# Substitutions in a minibinder against the enamine deaminase RidA

The target is the enamine deaminase RidA from unclassified Candidatus Omnitrophota.

Target sequence: MNVSADSKSHIWYLYSKNNAMKKTAVNLISLPSPKAGFNRAVLVEFGSYSFLIISGTASVGPRRQTMHKGDFLRQAKQTYKNIKNILASRGFKVADVIKWKIYLKDIKKHYSLFNKARDDFFRQNKVSRKDMGASVCVQAELCRDDLLVEIEAVAFRCNK

Starting binder sequence: MRYEVKRFPDGTVEIPFYLGDSDDPDFLAVIPPFDPDVSDGEKDRFVDSVIDTMKAMIRAIQS

Every structure and binding outcome described here is a computational prediction, not a measurement.

## Trial 1: Glu42Arg

Glu42Arg makes the binder more likely to bind, by the model. Glu42, on the binder's helix, forms a salt bridge with target Lys8, whereas arginine only grazes target Lys8, Glu141 and Leu142. Binder Met57 also loses contact with target Ile53. These contacts do not explain the gain, although removing a negative charge near target Glu141 may help. The variant becomes the current lead.

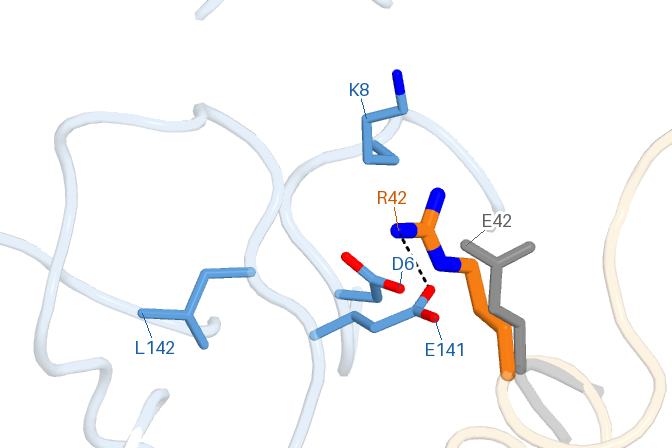
Glu42Arg near target Lys8, Glu141 and Leu142, with the old side chain gray, the new one orange and target residues blue. Dashes in these pictures mark polar contacts in a single prediction; the discussion ignores those that don't recur across predictions.

## Trial 2: Phe34Asn/Phe46Gln

With Phe34Asn/Phe46Gln, the predicted likelihood of binding is about the same. Loop residue 34 stops resting on target His10. On the helix, residue 46 trades aromatic packing against target His10, Ile11 and Trp12 for contact with Ser9 and hydrogen bonds to the Ser9 and Ile11 backbone. The new polar bonds may offset the lost packing. The current lead stays.

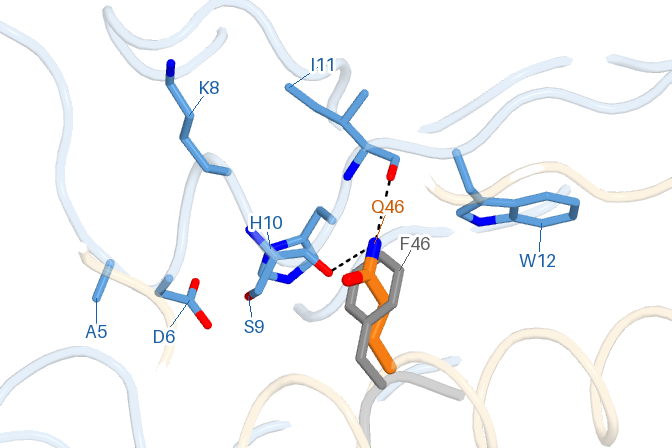
Phe46Gln beside target Ser9, His10, Ile11 and Trp12.

## Trial 3: Phe27Leu

The model rates Phe27Leu as less likely to bind. Phe27, on the binder strand that pairs with the target, lies against target Leu14, Ser16 and Phe46. Leucine keeps Leu14 and Ser16 but no longer reaches Phe46, suggesting that the larger, flat ring covers this patch better. Binder Met57 regains target Ile53, but the substitution is dropped.

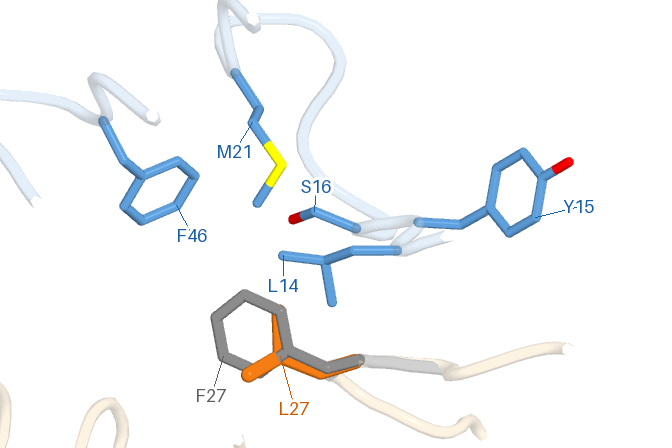
Phe27Leu with target Leu14, Ser16, Met21 and Phe46.

## Trial 4: Phe27Met/Leu28Tyr/Phe34Leu

Phe27Met/Leu28Tyr/Phe34Leu is far less likely to bind, by the model, and yields no reliable complex. It removes the rings that meet target Leu14, Ser16 and Phe46 (position 27) and His10 (position 34), and enlarges strand residue Leu28, which lies on target Tyr15. The cause cannot be isolated, and the current lead is retained.

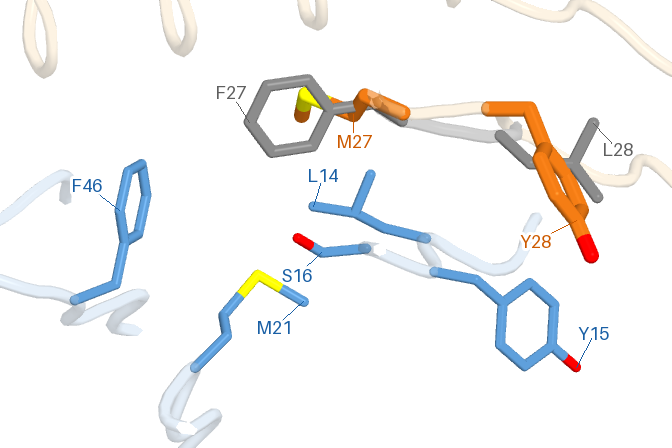
Phe27Met and Leu28Tyr near target Leu14, Tyr15 and Phe46, with the variant laid onto the earlier design's pose.

## Trial 5: Leu28Val

Leu28Val alone leaves the binder much less likely to bind in the prediction, with no dependable placement on the target. Leu28 both pairs with the backbone of target Tyr15 and packs against that residue. Valine generally suits strands and could make the same backbone bond, so leucine's particular reach and shape may be what matters. Leu28 is kept.

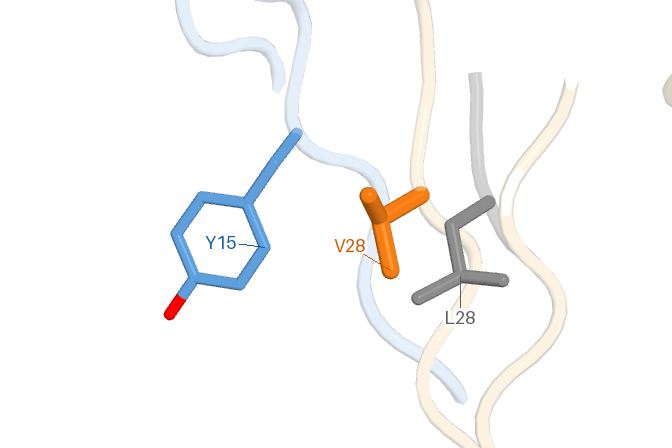
Leu28Val next to target Tyr15.

## Trial 6: Pro25Asp/Val30Glu/Met57Trp

By the model, Pro25Asp/Val30Glu/Met57Trp is far less likely to bind, and its position on the target is unresolved. Loop residue Pro25 only brushes target Lys17, but strand residue Val30 pairs with target Tyr13 and contacts Tyr15, and helix residue Met57 sits against target Leu14 and Phe51. Either a charge on the strand or a bulky ring on the helix could disrupt this packing. The variant is discarded.

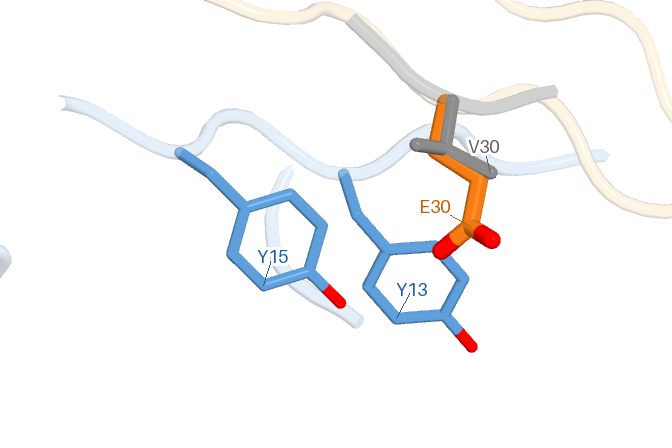
Val30Glu beside target Tyr13 and Tyr15, with the variant superimposed on the earlier design's pose.

## Trial 7: Val50Ala

Binding is predicted to be less likely with Val50Ala. This helix position contacts target Trp12 before and after, but alanine offers the indole ring less nonpolar surface, which probably accounts for the decline. Binder Ile31 now meets Trp12, while binder Arg45 loses target Ala140. Val50 remains.

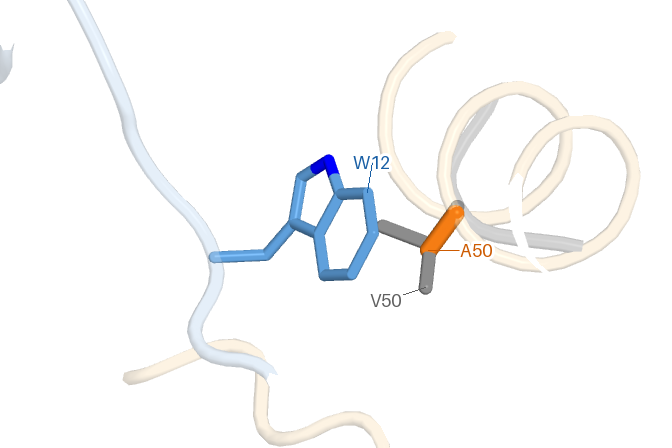
Val50Ala against target Trp12.

## Trial 8: Arg42Glu/Ala56Asp/Ala60Val

Arg42Glu/Ala56Asp/Ala60Val is much less likely to bind, according to the model, which cannot place it with confidence. Arg42Glu reverses the gain of trial 1. Further along the helix, Ala56 fits against target Lys99, and Ala60 against target Phe51 and Phe156. Aspartate could in principle pair with the lysine, but it is a poor helix former and costly to bury. No single substitution can be blamed, and the current lead stands.

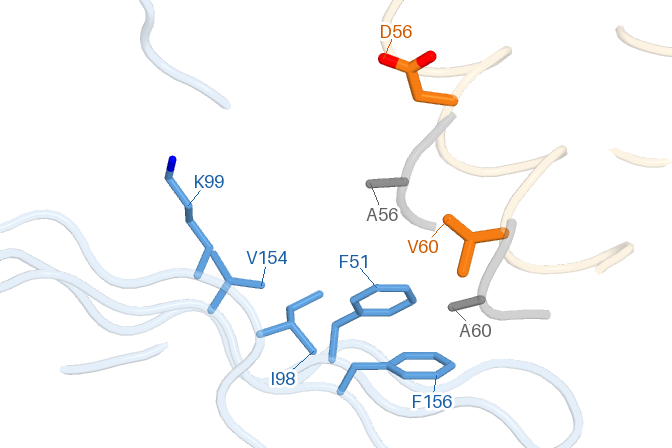
Ala56Asp and Ala60Val near target Phe51, Lys99 and Phe156.

## Trial 9: Ser22Glu/Arg42Met

The model finds Ser22Glu/Arg42Met more likely to bind. Loop residue Ser22 has no consistent partner, whereas glutamate forms a salt bridge with target Lys17. Met42 settles against target Glu141, which arginine only grazed. Binder Ser39 gains a hydrogen bond to Glu141, and binder Phe27 and Met57 reach target Met21 and Ile53, respectively, though binder Arg45 loses target Ala140. Charge pairing and closer packing may both contribute. Both substitutions enter the current lead.

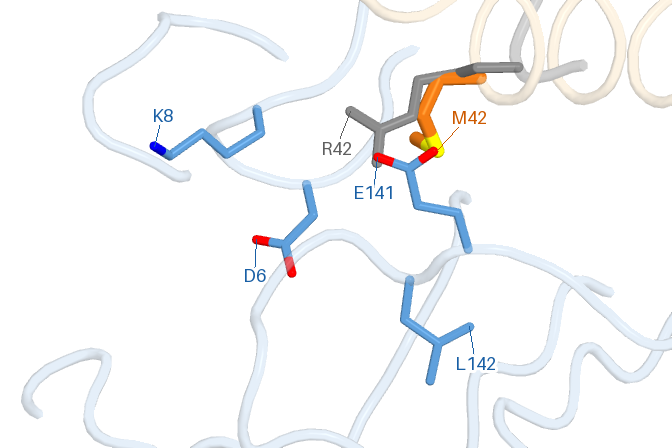
Arg42Met among target Lys8, Glu141 and Leu142.

## Trial 10: Ile31Val

Ile31Val is about as likely to bind as the current lead, by the model. Either side chain at this strand position only skims target His10, Ile11 and Trp12, so losing a methyl group probably costs little. Binder Asp26 gains packing against target Lys17, but the substitution is not adopted.

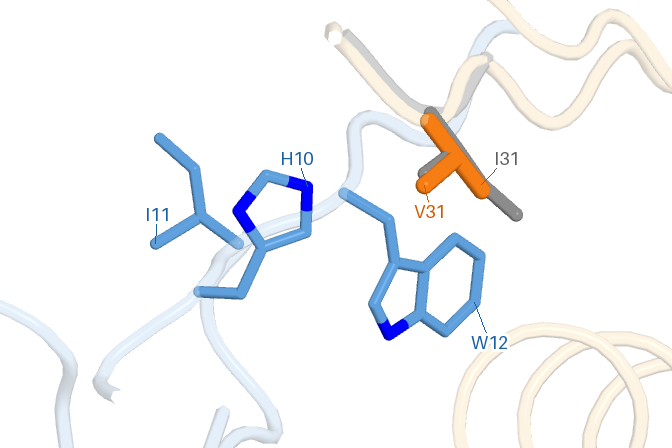
Ile31Val near target His10, Ile11 and Trp12.

## Trial 11: Ala56Asn

Ala56Asn makes predicted binding far less likely. Asparagine still contacts target Lys99, but binder Thr53 loses target Val154 and binder Phe27 loses target Met21, while binder Ile61 gains a backbone hydrogen bond to target Tyr49. A larger, polar residue may unsettle the helix or its seating, which would also fit the aspartate variant in trial 8. Ala56 is retained.

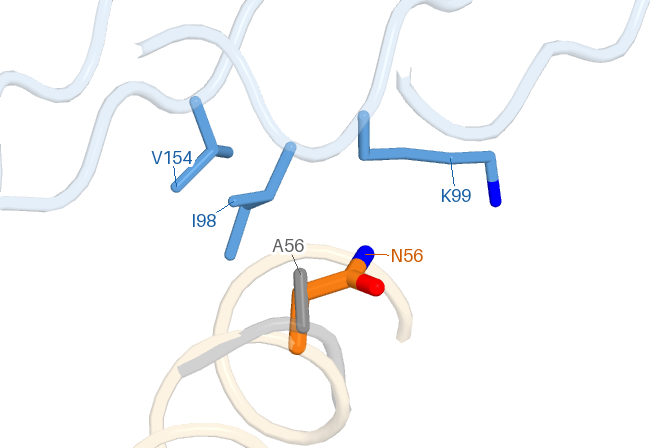
Ala56Asn with target Ile98, Lys99 and Val154.

## Trial 12: Phe27Val/Met42Glu/Phe46Val

For Phe27Val/Met42Glu/Phe46Val, the model gives no trustworthy complex and a much lower likelihood of binding. Valines replace the rings that cover target Leu14, Ser16, Met21 and Phe46 (position 27) and His10, Ile11 and Trp12 (position 46). Glu42 also returns a negative charge to the vicinity of target Glu141. Any of these could contribute, and none is kept.

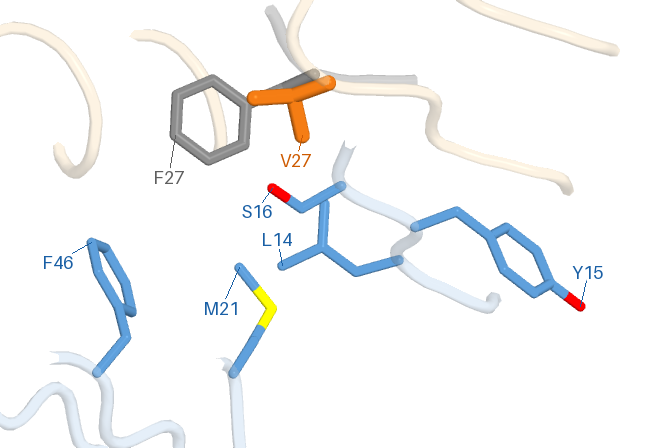
Phe27Val near target Leu14, Ser16, Met21 and Phe46.

## Trial 13: Ala29Val/Met42Gly

Ala29Val/Met42Gly is predicted to be far less likely to bind. Strand residue 29 still meets target Trp12, but neighboring binder residues Phe27 and Leu28 lose their packing with target Met21 and Tyr15, respectively. Gly42 gives up target Glu141, and the hydrogen bond from binder Ser39 disappears too. Valine may crowd the strand, and glycine may loosen the helix. The current lead is unchanged.

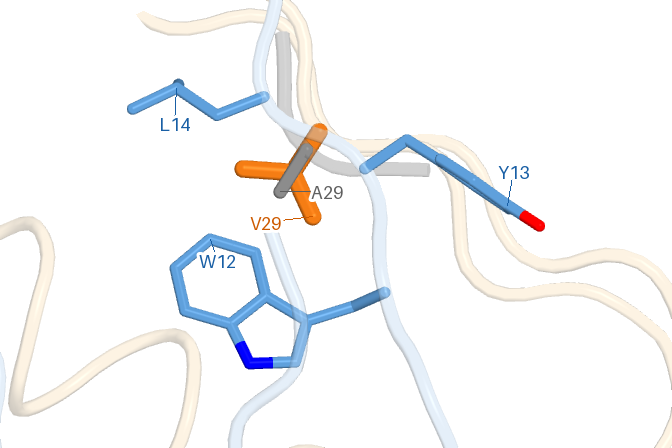
Ala29Val beside target Trp12, Tyr13 and Leu14.

## Trial 14: Ala29Val/Ala60Pro

The model judges Ala29Val/Ala60Pro much less likely to bind and finds no convincing arrangement for it. Valine again adds bulk beside target Trp12. Proline, lacking a backbone amide hydrogen, could distort the helix where Ala60 meets target Phe51 and Phe156. Val29 is suspect after this and trial 13, but neither tests it alone. The pair is rejected.

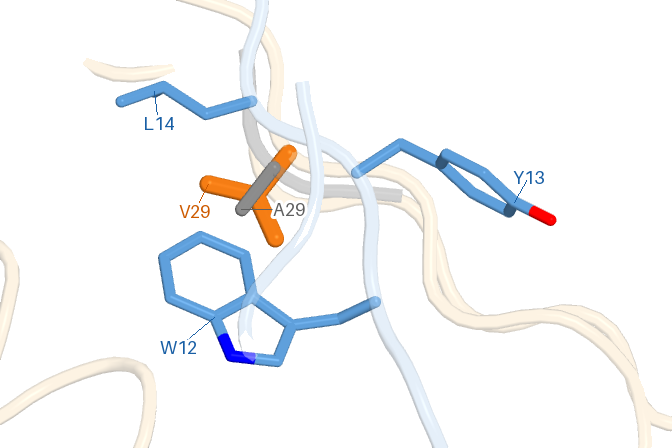
Ala29Val near target Trp12, Tyr13 and Leu14, with the variant placed on the earlier design's pose.

## Trial 15: Phe27His/Leu28Phe/Asp52Ala

Phe27His/Leu28Phe/Asp52Ala is far less likely to bind, by the model, and has no reliable binding geometry. It puts a more polar ring on the patch around target Leu14, enlarges the residue on target Tyr15, and removes the salt bridge from helix residue Asp52 to target Lys101. The result agrees with the earlier sensitivity of positions 27 and 28, so it says little about Asp52. The current lead stays.

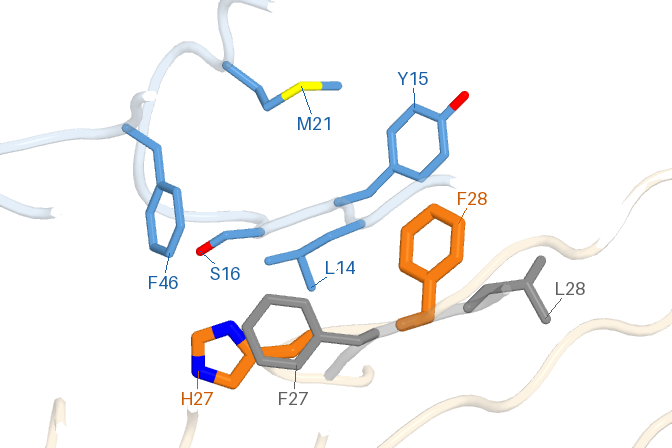
Phe27His and Leu28Phe with target Leu14, Tyr15, Ser16 and Phe46.

## Trial 16: Asp24Trp/Met42Arg/Met54Trp

Predicted binding becomes much less likely with Asp24Trp/Met42Arg/Met54Trp, for which no confident complex emerges. Loop residue Asp24 has only marginal contact with target Lys17, and Arg42 was tolerated in an earlier lead. Helix residue Met54 fits against target Trp12 and Leu14, so crowding by tryptophan there is a plausible but unconfirmed cause. The variant is set aside.

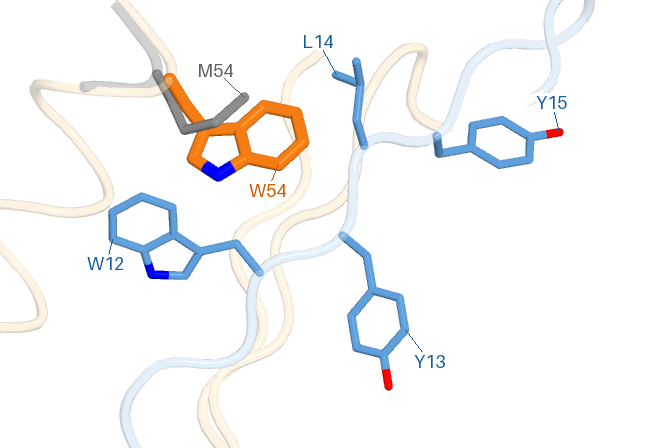
Met54Trp near target Trp12 and Leu14.

## Trial 17: Asp37Glu/Phe46Tyr/Ala60Val

Asp37Glu/Phe46Tyr/Ala60Val is more likely to bind, by the model. Loop residue 37 makes no lasting contact in either form. Tyr46 lies against target Ser9 and His10, leaving Ile11 and Trp12, and hydrogen-bonds to the backbone of target Lys8 and His10. Val60 keeps target Phe51 and Phe156 and offers their rings more nonpolar surface. Binder Asp26 gains packing with target Lys17, while binder Phe27 loses target Met21 and binder Met57 loses target Leu14 and Ile53.

Tyrosine may combine the packing of phenylalanine with polar bonding like that of glutamine in trial 2, but the credit cannot be divided. Val60 is evidently tolerated here, which shifts suspicion in trial 8 toward the other substitutions. This variant becomes the current lead.

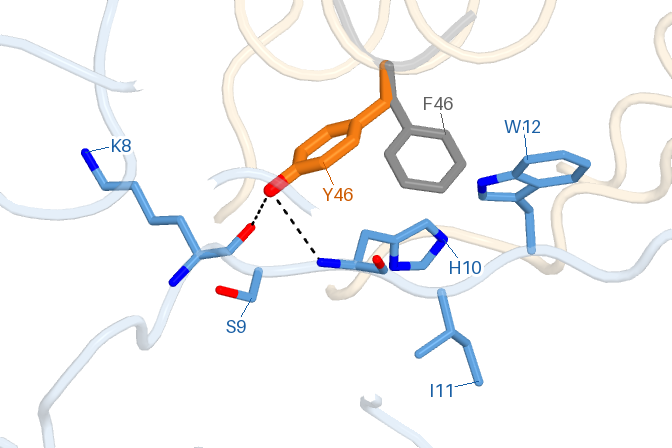
Phe46Tyr alongside target Lys8, Ser9, His10, Ile11 and Trp12.

## Trial 18: Pro32Ser/Met42Tyr

In the prediction, Pro32Ser/Met42Tyr is far less likely to bind. Pro32, just past the binder strand, makes a backbone hydrogen bond to target His10 and nestles against Ile11 and Tyr13. Serine loses the bond and most of that packing. Tyr42 contacts target His10 instead of Glu141 and Leu142, and binder Tyr46 loses its bond to target Lys8. A floppier loop and a bulky ring may together rearrange this region. Neither substitution is kept.

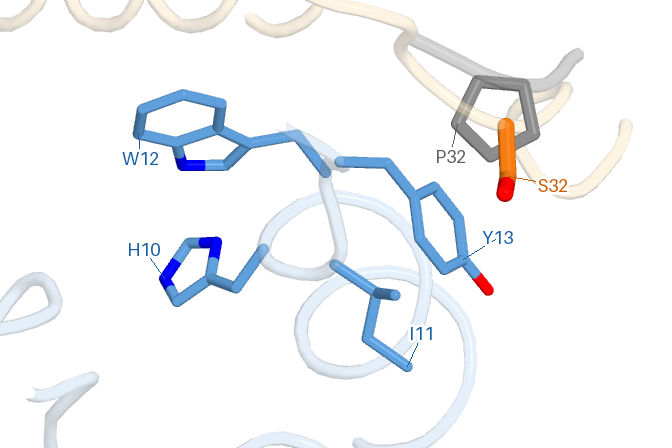
Pro32Ser with target His10, Ile11 and Tyr13.

## Trial 19: Met42Phe/Asp48Glu/Val50Glu

The model considers Met42Phe/Asp48Glu/Val50Glu much less likely to bind and leaves its placement uncertain. On the helix, a rigid ring replaces the flexible methionine against target Glu141 and Leu142, and a charge replaces the valine on target Trp12. Either could be harmful. Asp48 only brushes target Lys101, so lengthening it probably matters less. The current lead stands.

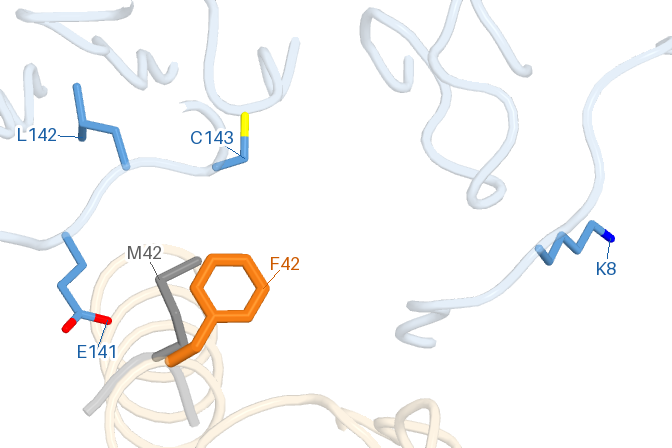
Met42Phe near target Lys8, Glu141, Leu142 and Cys143.

## The final design

The best design comes from trial 17 and differs from the start by Ser22Glu/Asp37Glu/Glu42Met/Phe46Tyr/Ala60Val. By the model, it is far more likely to bind than the starting binder, and its interface is confidently predicted.

Final binder sequence: MRYEVKRFPDGTVEIPFYLGDEDDPDFLAVIPPFDPEVSDGMKDRYVDSVIDTMKAMIRVIQS

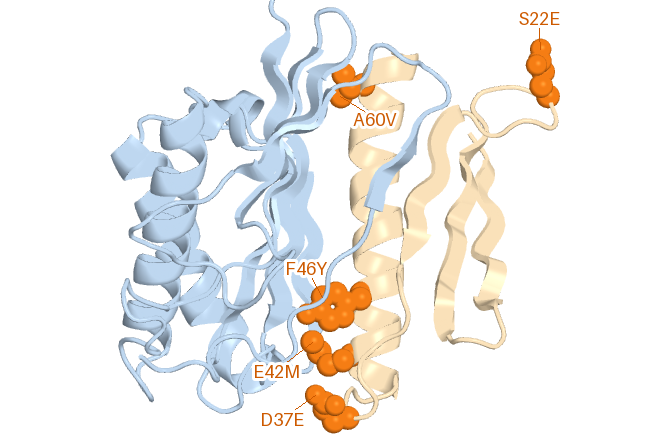
The final complex, with the target pale blue, the binder pale orange and the side chains that differ from the start as orange spheres.

## What the predictions favor

The predictions favor a binder strand whose Asp26, Leu28 and Val30 pair with the backbone of target Lys17, Tyr15 and Tyr13. Asp26 adds a salt bridge to Lys17. The strand does best with phenylalanine at 27 over target Leu14 and Ser16, leucine at 28, and probably a small residue at 29 beside target Trp12, with Pro32 following against target Ile11 and Tyr13.

On the helix, binder Val50, Thr53 and Met54 surround target Trp12, and binder Met57, Val60 and Ile61 cover the aromatic patch around target Phe51. Position 56 favors alanine against target Lys99. The best design has a flexible, uncharged methionine at 42 and, at 46, a tyrosine that can hydrogen-bond to the target's loop backbone. Binder Arg45, Ser49 and Asp52 supply polar partners for target Glu150, Glu152 and Lys101, respectively, although none was tested alone.

The clearest changes to avoid are shrinking binder residues 27, 28 or 50 and placing asparagine at 56. Evidence from combined substitutions, which is less certain, also argues against charges at 30, 50 or 56, tryptophan at 54 or 57, glycine or aromatic rings at 42, proline at 60, and the loss of Pro32.